Mutating a minibinder against acyl carrier protein

At one end of this binding site sits a serine, the residue on which acyl carrier protein carries its phosphopantetheine arm. Beside it runs a greasy stretch rich in methionine and leucine, edged with acidic side chains. The target here was the acyl carrier protein from Alphaproteobacteria, and the binder was a helical design of 75 residues.

Target sequence: METVDQEVRSRISAALQEIVGRPVAVADETDIVNDLGLDSLAIMNFVMALEDEYDISMPLDRMAEVQTVGDLVRTIEELRGDSRK

Starting design: NSESSLRRRGELTEKQVERLLRKLRKFLKENGGGYTEASLRVMMMFLEIIRDYIEANDSPELEEEFLEILREAAQ

Backbone model:
């Protein structure tokens, strides 16, 4: 039971449902771009809000590696854990 | 009428747009034209957002940076 993962996952799920404006089943395999139908601005607002919340900076190549909610959770945790380097 | 604001979260600050520009420029420098399908998709998202901001806000300094990045991407 990784409570850190659960916190980040819950925040992401809530933010996505609010942005999408309809109930969505958010799971680790949920494809953020293709499954949720978000436009580019909504996605970037979402990502930058997470960067500000967790005090991280997500490079474009890391964003390109993120396809699913699970990928995003892991990326945020990696950037939080030792972001000074 | 407040509920529609979630669907109209389309405004970024100039600093946020500058943040996107910096991410894009750094990526192009590090990857030198070796783009995957996924990275091209994210670049297109950045370009679309930045263009829309410049058009809506008439930001000549950001426009100059944007054109430089397009030139780099073409090469």
């Amino acid at each position: 039971m990784e409570t850190v993962d659960q916190e980040v996952r819950s925040r992401i799920s809530a933010a996505l449902q609010e942005i999408v404006g309809r109930p969505v089943a958010v799971a680790d395999e949920t494809d953020i771009v293709n499954d949720l139908g978000l436009d580019s601005l909504a996605i970037m607002n979402f990502v930058m809000a997470l960067e500000d919340e967790y005090d991280i900076s997500m490079p474009l190549d890391r964003m390109a590696e993120v396809q699913t909610v699970g990928d995003l959770v892991r990326t945020i945790e990696e950037l939080r854990g030792d972001s000074r380097k | 009428n407040s509920e529609s604001s979630l669907r109209r979260r389309g405004e970024l600050t100039e600093k946020q747009v500058e943040r996107l520009l910096r991410k894009l420029r750094k990526f192009l420098k590090e990857n030198g034209g070796g783009y995957t399908e996924a990275s091209l998709r994210v670049m297109m998202m950045f370009l679309e957002i930045i263009r829309d901001y410049i058009e809506a806000n008439d930001s000549p300094e950001l426009e100059e940076e944007f054109l430089e990045i397009l030139r780099e991407a073409a090469q």

Every structure and binding outcome below was computed rather than measured.

At the start, the binder's first helix laid L20 on target M48 and F27 on target L60 and D61, while R19 and K23 formed salt bridges. Its second helix supplied a nonpolar face that included V42, M45, F46 and I49.

Variant 1. Put simply, E11R/K23A/F27M was predicted to make the binder stick far less tightly. No reliable docked arrangement emerged. Alanine could not reproduce K23's salt bridge to target E51 or its hydrogen bond to the backbone of target M58, a plausible cost, although F27's ring disappeared too.

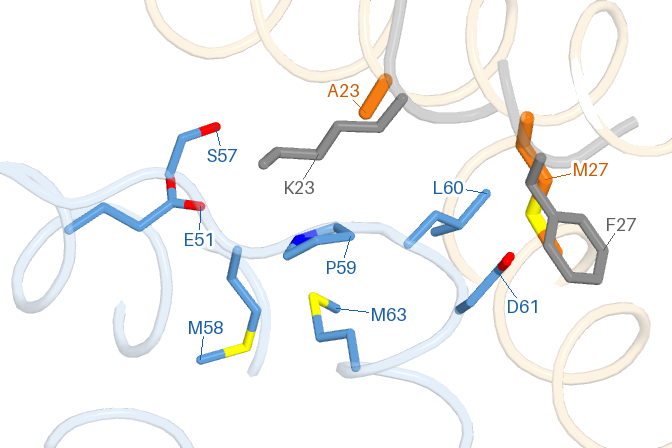
K23A and F27M near target E51, M58, L60 and D61, with old side chains gray, new ones orange and target residues blue. In every panel, a dashed line is a polar contact in that particular model; the text counts only contacts that most of the models share.

Variant 2. The modeled complex suggested that L20G/K23M/E48D greatly loosened binding versus the starting design. Glycine removed the side chain resting on target M48. Methionine offered much of lysine's length but no charge, and the polar links to target E51 and M58 vanished.

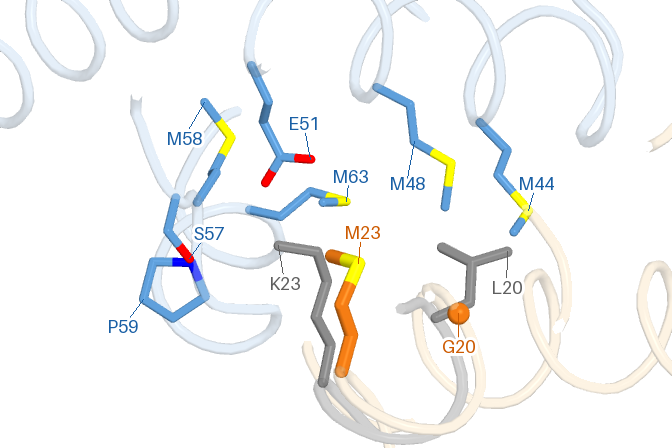
K23M and L20G beside target M44, M48, E51 and M58.

Variant 3. With R19K/L20I/F27V/F46W, predicted affinity fell sharply. K19 kept the salt bridges to target E51 and D52, and W46 kept phenylalanine's partners. V27 no longer reached target D61, and packing on target I43 and M63 thinned, but these modest changes did not clearly explain so large a drop.

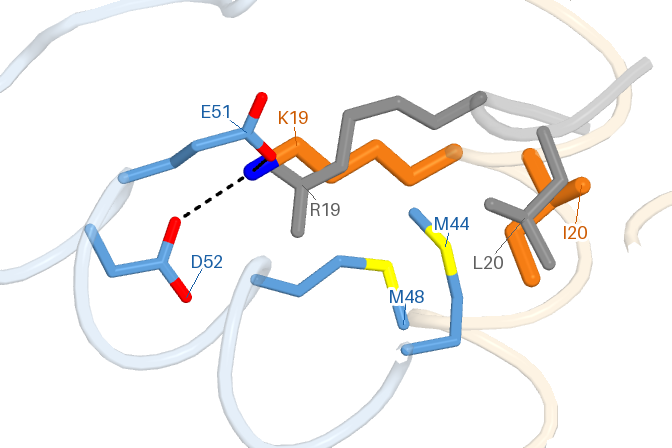
R19K and L20I with target M44, M48, E51 and D52.

Variant 4. In the E11D/K23D/R41F variant, predicted recognition of the target was poorer. Aspartate reversed the charge that had paired with target E51, and neighboring R19 lost hold of target M48 and D52. New packing between F41 and target V33 apparently could not compensate.

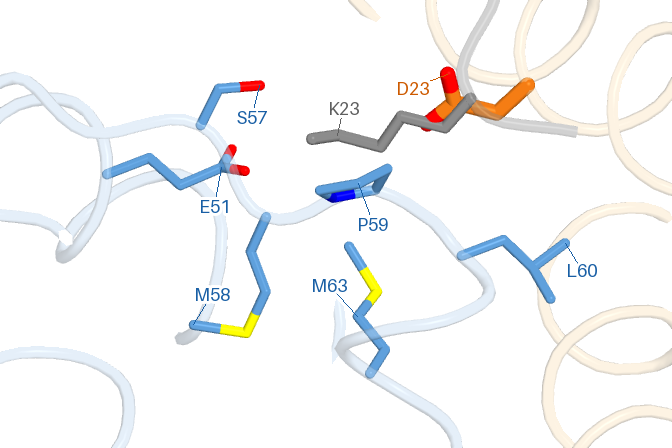
K23D near target E51, M58, P59 and L60.

Variant 5. E11K/F46I/E48D was predicted to leave the binder sticking about as before, so the starting design stayed. On the second helix, I46 still covered target M44 and L60 but fell short of M63. An aromatic ring seemed dispensable there.

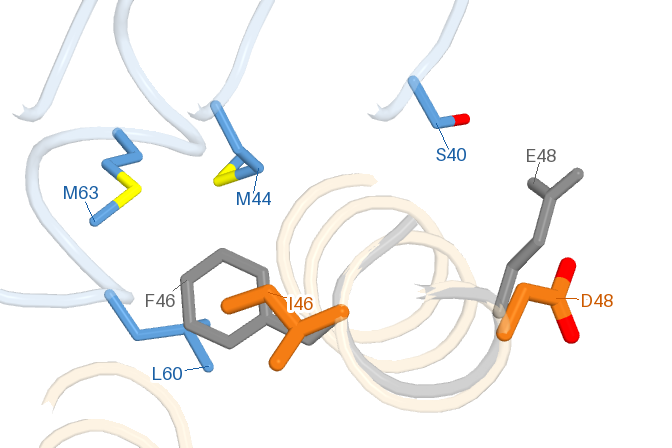
F46I and E48D with target S40, M44, L60 and M63.

Variant 6. Modeling suggested that L20F/F27L/E48S/I49L made binding much looser. L49 kept the contacts with target S40, L41 and M44, but the binder shifted, separating Q16 from target M48 and breaking R19's salt bridge to target E51. The bulkier F20 may have helped displace it.

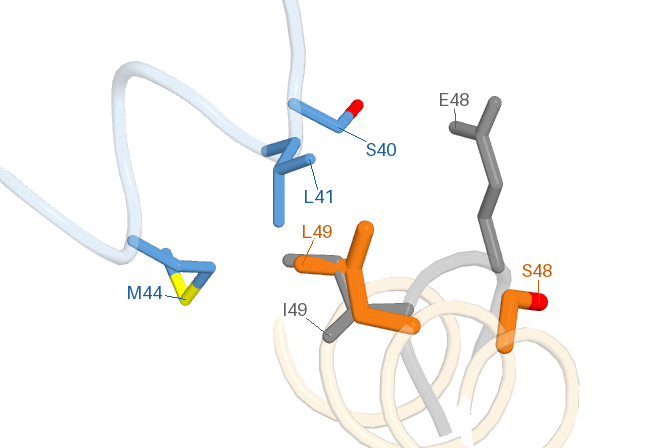
I49L and E48S beside target S40, L41 and M44.

Variant 7. With G10H/A38F/M45L, expected affinity dropped steeply, and the binder could not be placed with confidence. Little A38 had sat against target A64, and M45 against target S40 and I43. A phenyl ring may have been too large for alanine's spot.

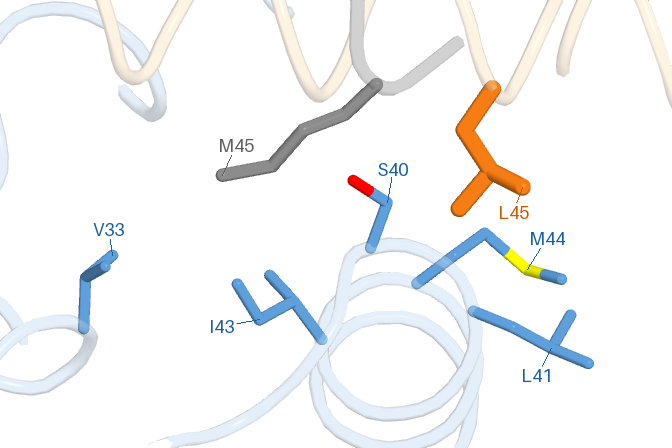
M45L near target S40, I43 and M44.

Variant 8. In the K23R/F27L/V42L/M45V variant, computed recognition was far poorer, with no dependable model of the complex. Each swap preserved charge or greasiness, but together they reshaped side chains that had met target I43, E51, L60 and M63. Shape probably mattered as well as chemical class.

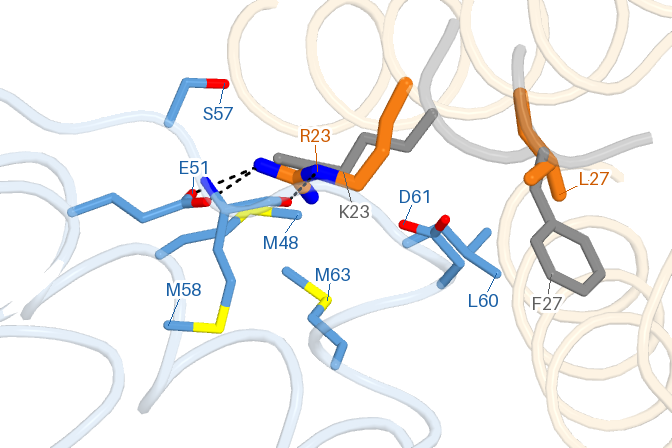
K23R and F27L with target E51, M58, L60 and D61.

Variant 9. L12I/L20I/R41S/V42M left the predicted grip about the same and was not kept. In the binder's opening loop, I12 lost target M48, while I20 on the first helix added target M44. Flexible M42 met target L60, M63 and A64 just as valine had.

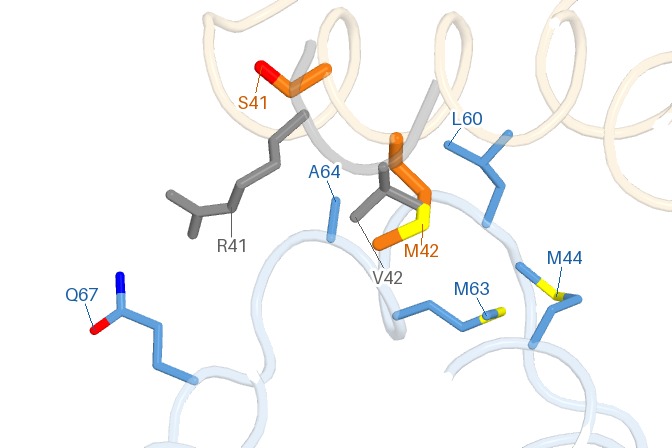
V42M and R41S near target L60, M63 and A64.

Variant 10. The modeled complex suggested that L6K/A38S/S39D did little to binding, and the starting design remained. Serine, nearly as small as alanine, still rested on target A64. Binder positions 6 and 39 at most grazed the target, which may be why new charges were tolerated.

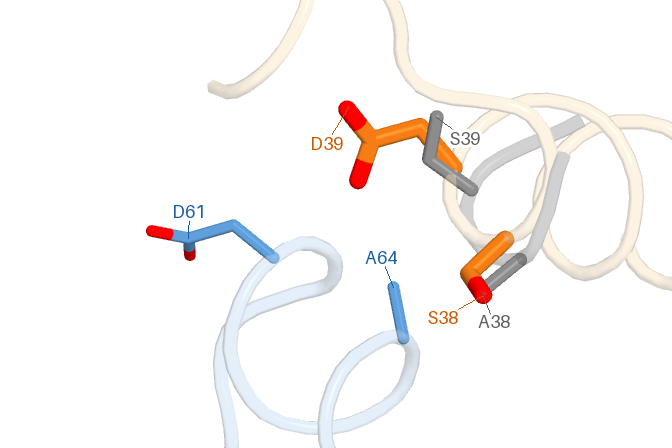
S39D and A38S beside target D61 and A64.

Variant 11. With L6G/R19H/F27Q/E48S, predicted affinity decreased greatly. H19 hydrogen bonded to target E51 but gave up arginine's salt bridges to E51 and D52. Q27 found the backbone of target L60, while the second helix lost packing on target I43, M63 and A64. The new hydrogen bonds were apparently a poor trade.

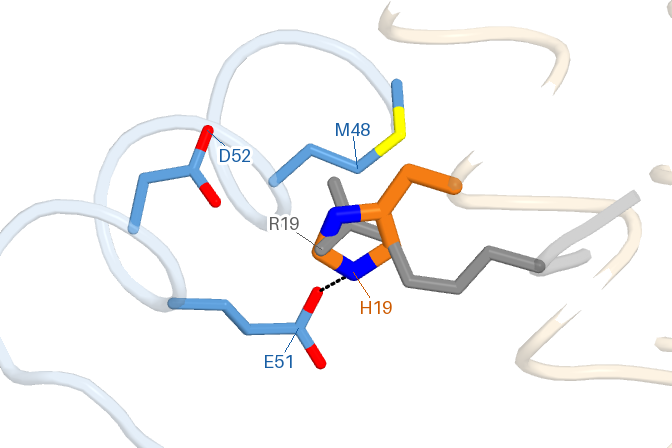
R19H with target M48, E51 and D52.

Variant 12. In the S39M/L47F/I49V variant, predicted recognition improved, making it the best design so far and the base for what followed. M39 packed against target A64, which serine had only brushed, and V49 kept isoleucine's partners. Nearby M45 gained target M44, while F47 made no lasting target contact. The second helix may have settled more snugly, though no single mutation could be credited.

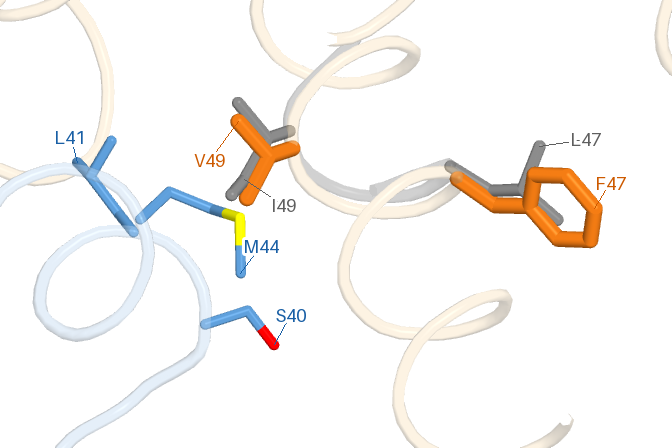
I49V and L47F near target S40, L41 and M44.

Variant 13. R7E/R9Q/E11A/F46Y was predicted to stick about as tightly as the best design so far and was set aside. The three loop positions hardly engaged the target. Like isoleucine earlier, Y46 held target M44 and L60 while letting go of M63.

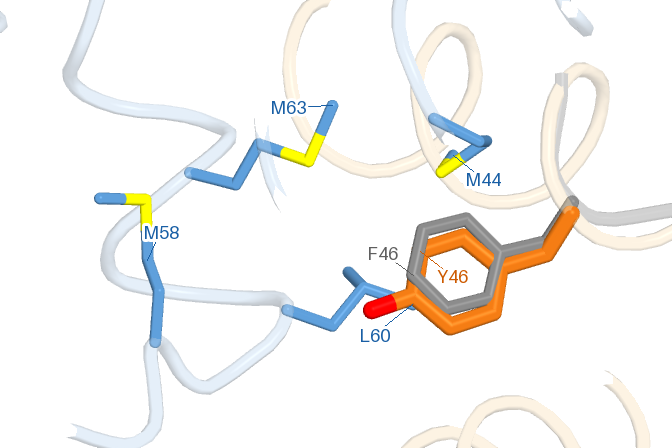
F46Y among target M44, M58, L60 and M63.

Variant 14. Modeling suggested that L20M/F27V/M39E/E72R left binding essentially unchanged, so it was not adopted. M20 covered target M44 and M48 as leucine had, and E39 still leaned on target A64. V27 lost target D61, perhaps offset by binder L24 reaching target L60.

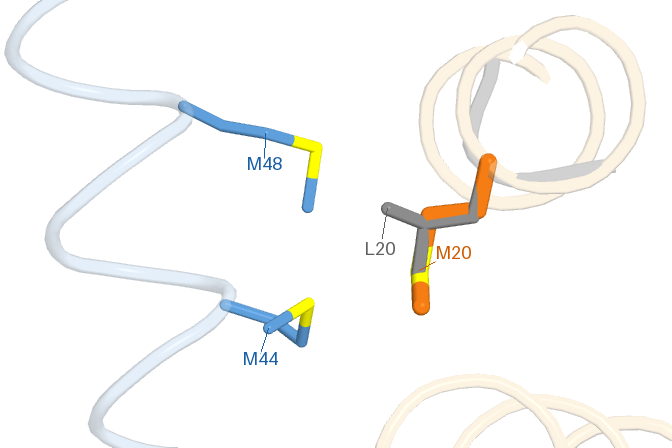
L20M beside target M44 and M48.

Variant 15. With E11M/R19H/F27W/F46I, expected affinity decreased. W27 kept phenylalanine's partners, and I46 again lost target M63, which had been tolerated before. That left H19 as a likely contributor: shorter than arginine and mostly neutral, it formed no salt bridge with target E51 or D52.

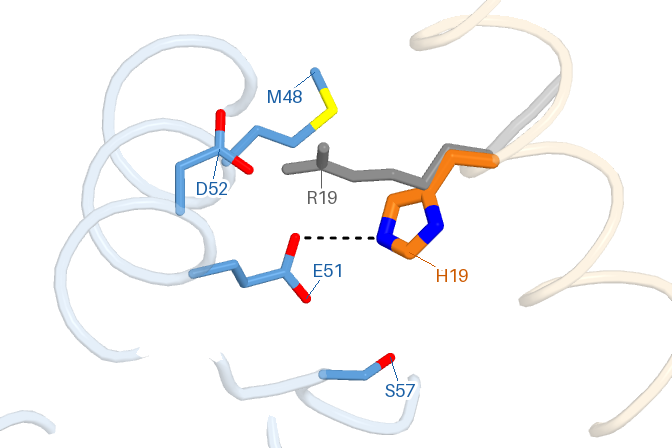
R19H near target M48, E51, D52 and S57.

Variant 16. In the R7F/R19F/K23Y/F46Y variant, predicted recognition was far poorer, and no trustworthy complex emerged. Both positive side chains facing target E51 had become uncharged rings, probably a bad match for that acidic patch.

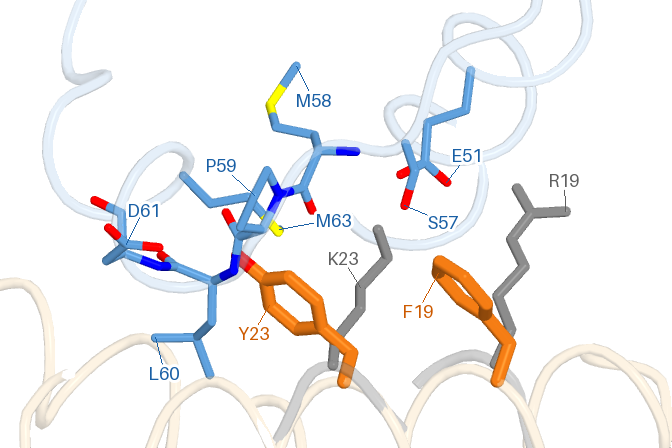
K23Y and R19F laid onto the earlier design's pose, near target E51, M58 and L60.

Variant 17. Put simply, F27H/E30K/N31Y/D58P was predicted to make the binder stick more tightly, and all four mutations were carried forward. H27 kept the packing on target L60 and D61. Binder positions 30 and 31, previously without steady contacts, now engaged target D61, K30 through a salt bridge and Y31 through a hydrogen bond and packing. P58 sat in a binder loop off the interface. Partnering that aspartate probably helped, though the mutations were never separated.

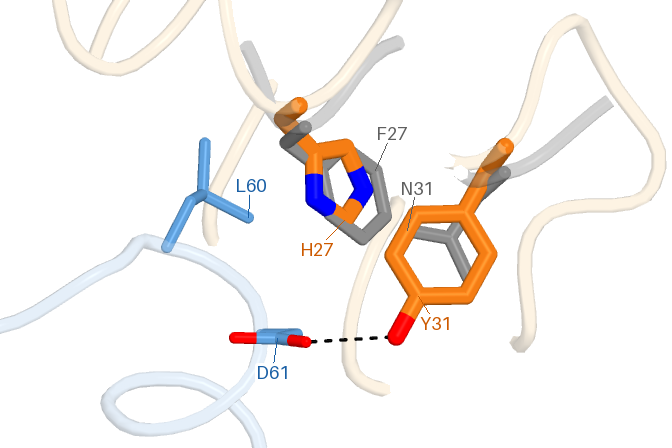
F27H and N31Y with target L60 and D61.

Variant 18. Modeling suggested that L20T/K23W/F46N greatly loosened binding versus the best design so far, leaving the binder's placement uncertain. Smaller polar residues replaced the greasy cover over target M44, M48 and L60, and tryptophan could not supply lysine's charge to target E51.

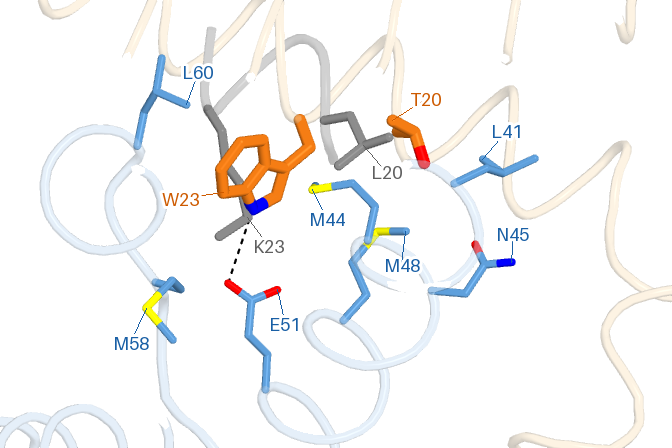
K23W and L20T near target M44, M48, E51 and M58.

Variant 19. With R9P/L20Q/A38V/V42I, predicted affinity fell a long way. Q20 gave up target M44 and hydrogen bonded to target E51, I42 lost target L60, and V38 stayed on target A64. Weaker hydrophobic packing in the middle of the site was a plausible cause.

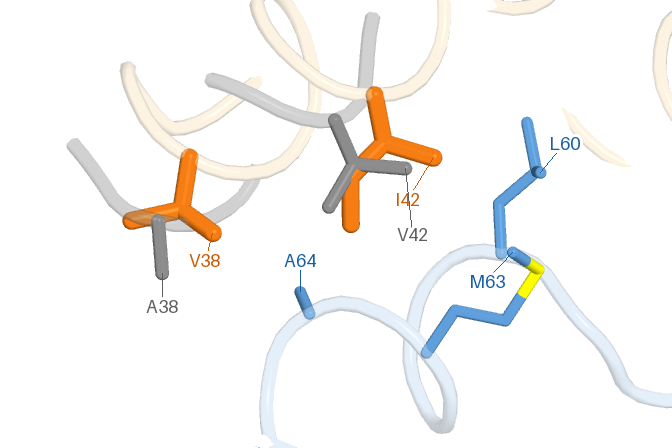
V42I and A38V beside target L60, M63 and A64.

The best design overall was variant 17, which carried F27H/E30K/N31Y/S39M/L47F/I49V/D58P relative to the start. Its interface was modeled with confidence, and its predicted binding was better than the starting design's.

Final design: NSESSLRRRGELTEKQVERLLRKLRKHLKKYGGGYTEAMLRVMMMFFEVIRDYIEANPSPELEEEFLEILREAAQ

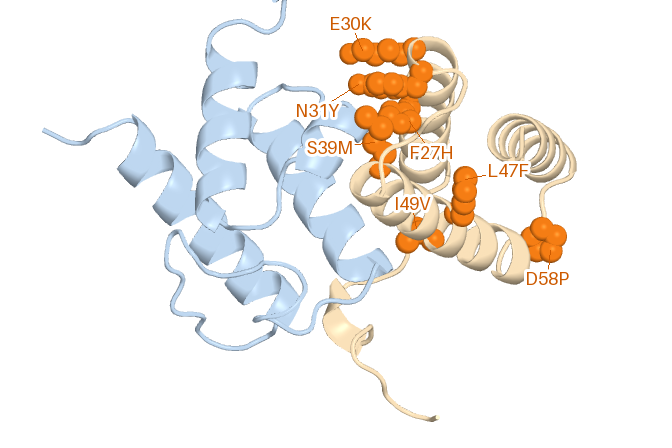
The final complex, with the target pale blue, the binder pale orange and side chains that differ from the start as orange spheres.

The predictions favored a binder that covered the target's greasy center and met its acidic edge with positive charge. On the first helix, that meant R19 facing target E51 and D52, and K23 linking target E51 with the M58 backbone. Every variant that replaced either one fared worse, although always alongside other mutations. Farther along, H27, K30 and Y31 made a favored set around target D61.

In the center, the predictions favored nonpolar side chains of suitable size. Binder position 20 accepted leucine, isoleucine or methionine over target M44 and M48, and position 42 took valine or methionine against target L60, M63 and A64. Position 46 accepted phenylalanine, tyrosine or isoleucine over target M44 and L60. Binder M45 and V49 covered the region around target S40, and a small alanine or serine suited position 38.

The changes to avoid, judging from mutations made in groups, were removing the positive charge at binder position 19 or 23, putting glycine, a polar residue or a large ring at 20, and adding nonpolar bulk at 38. Even conservative swaps could cost a great deal of predicted binding when several landed on the interface together.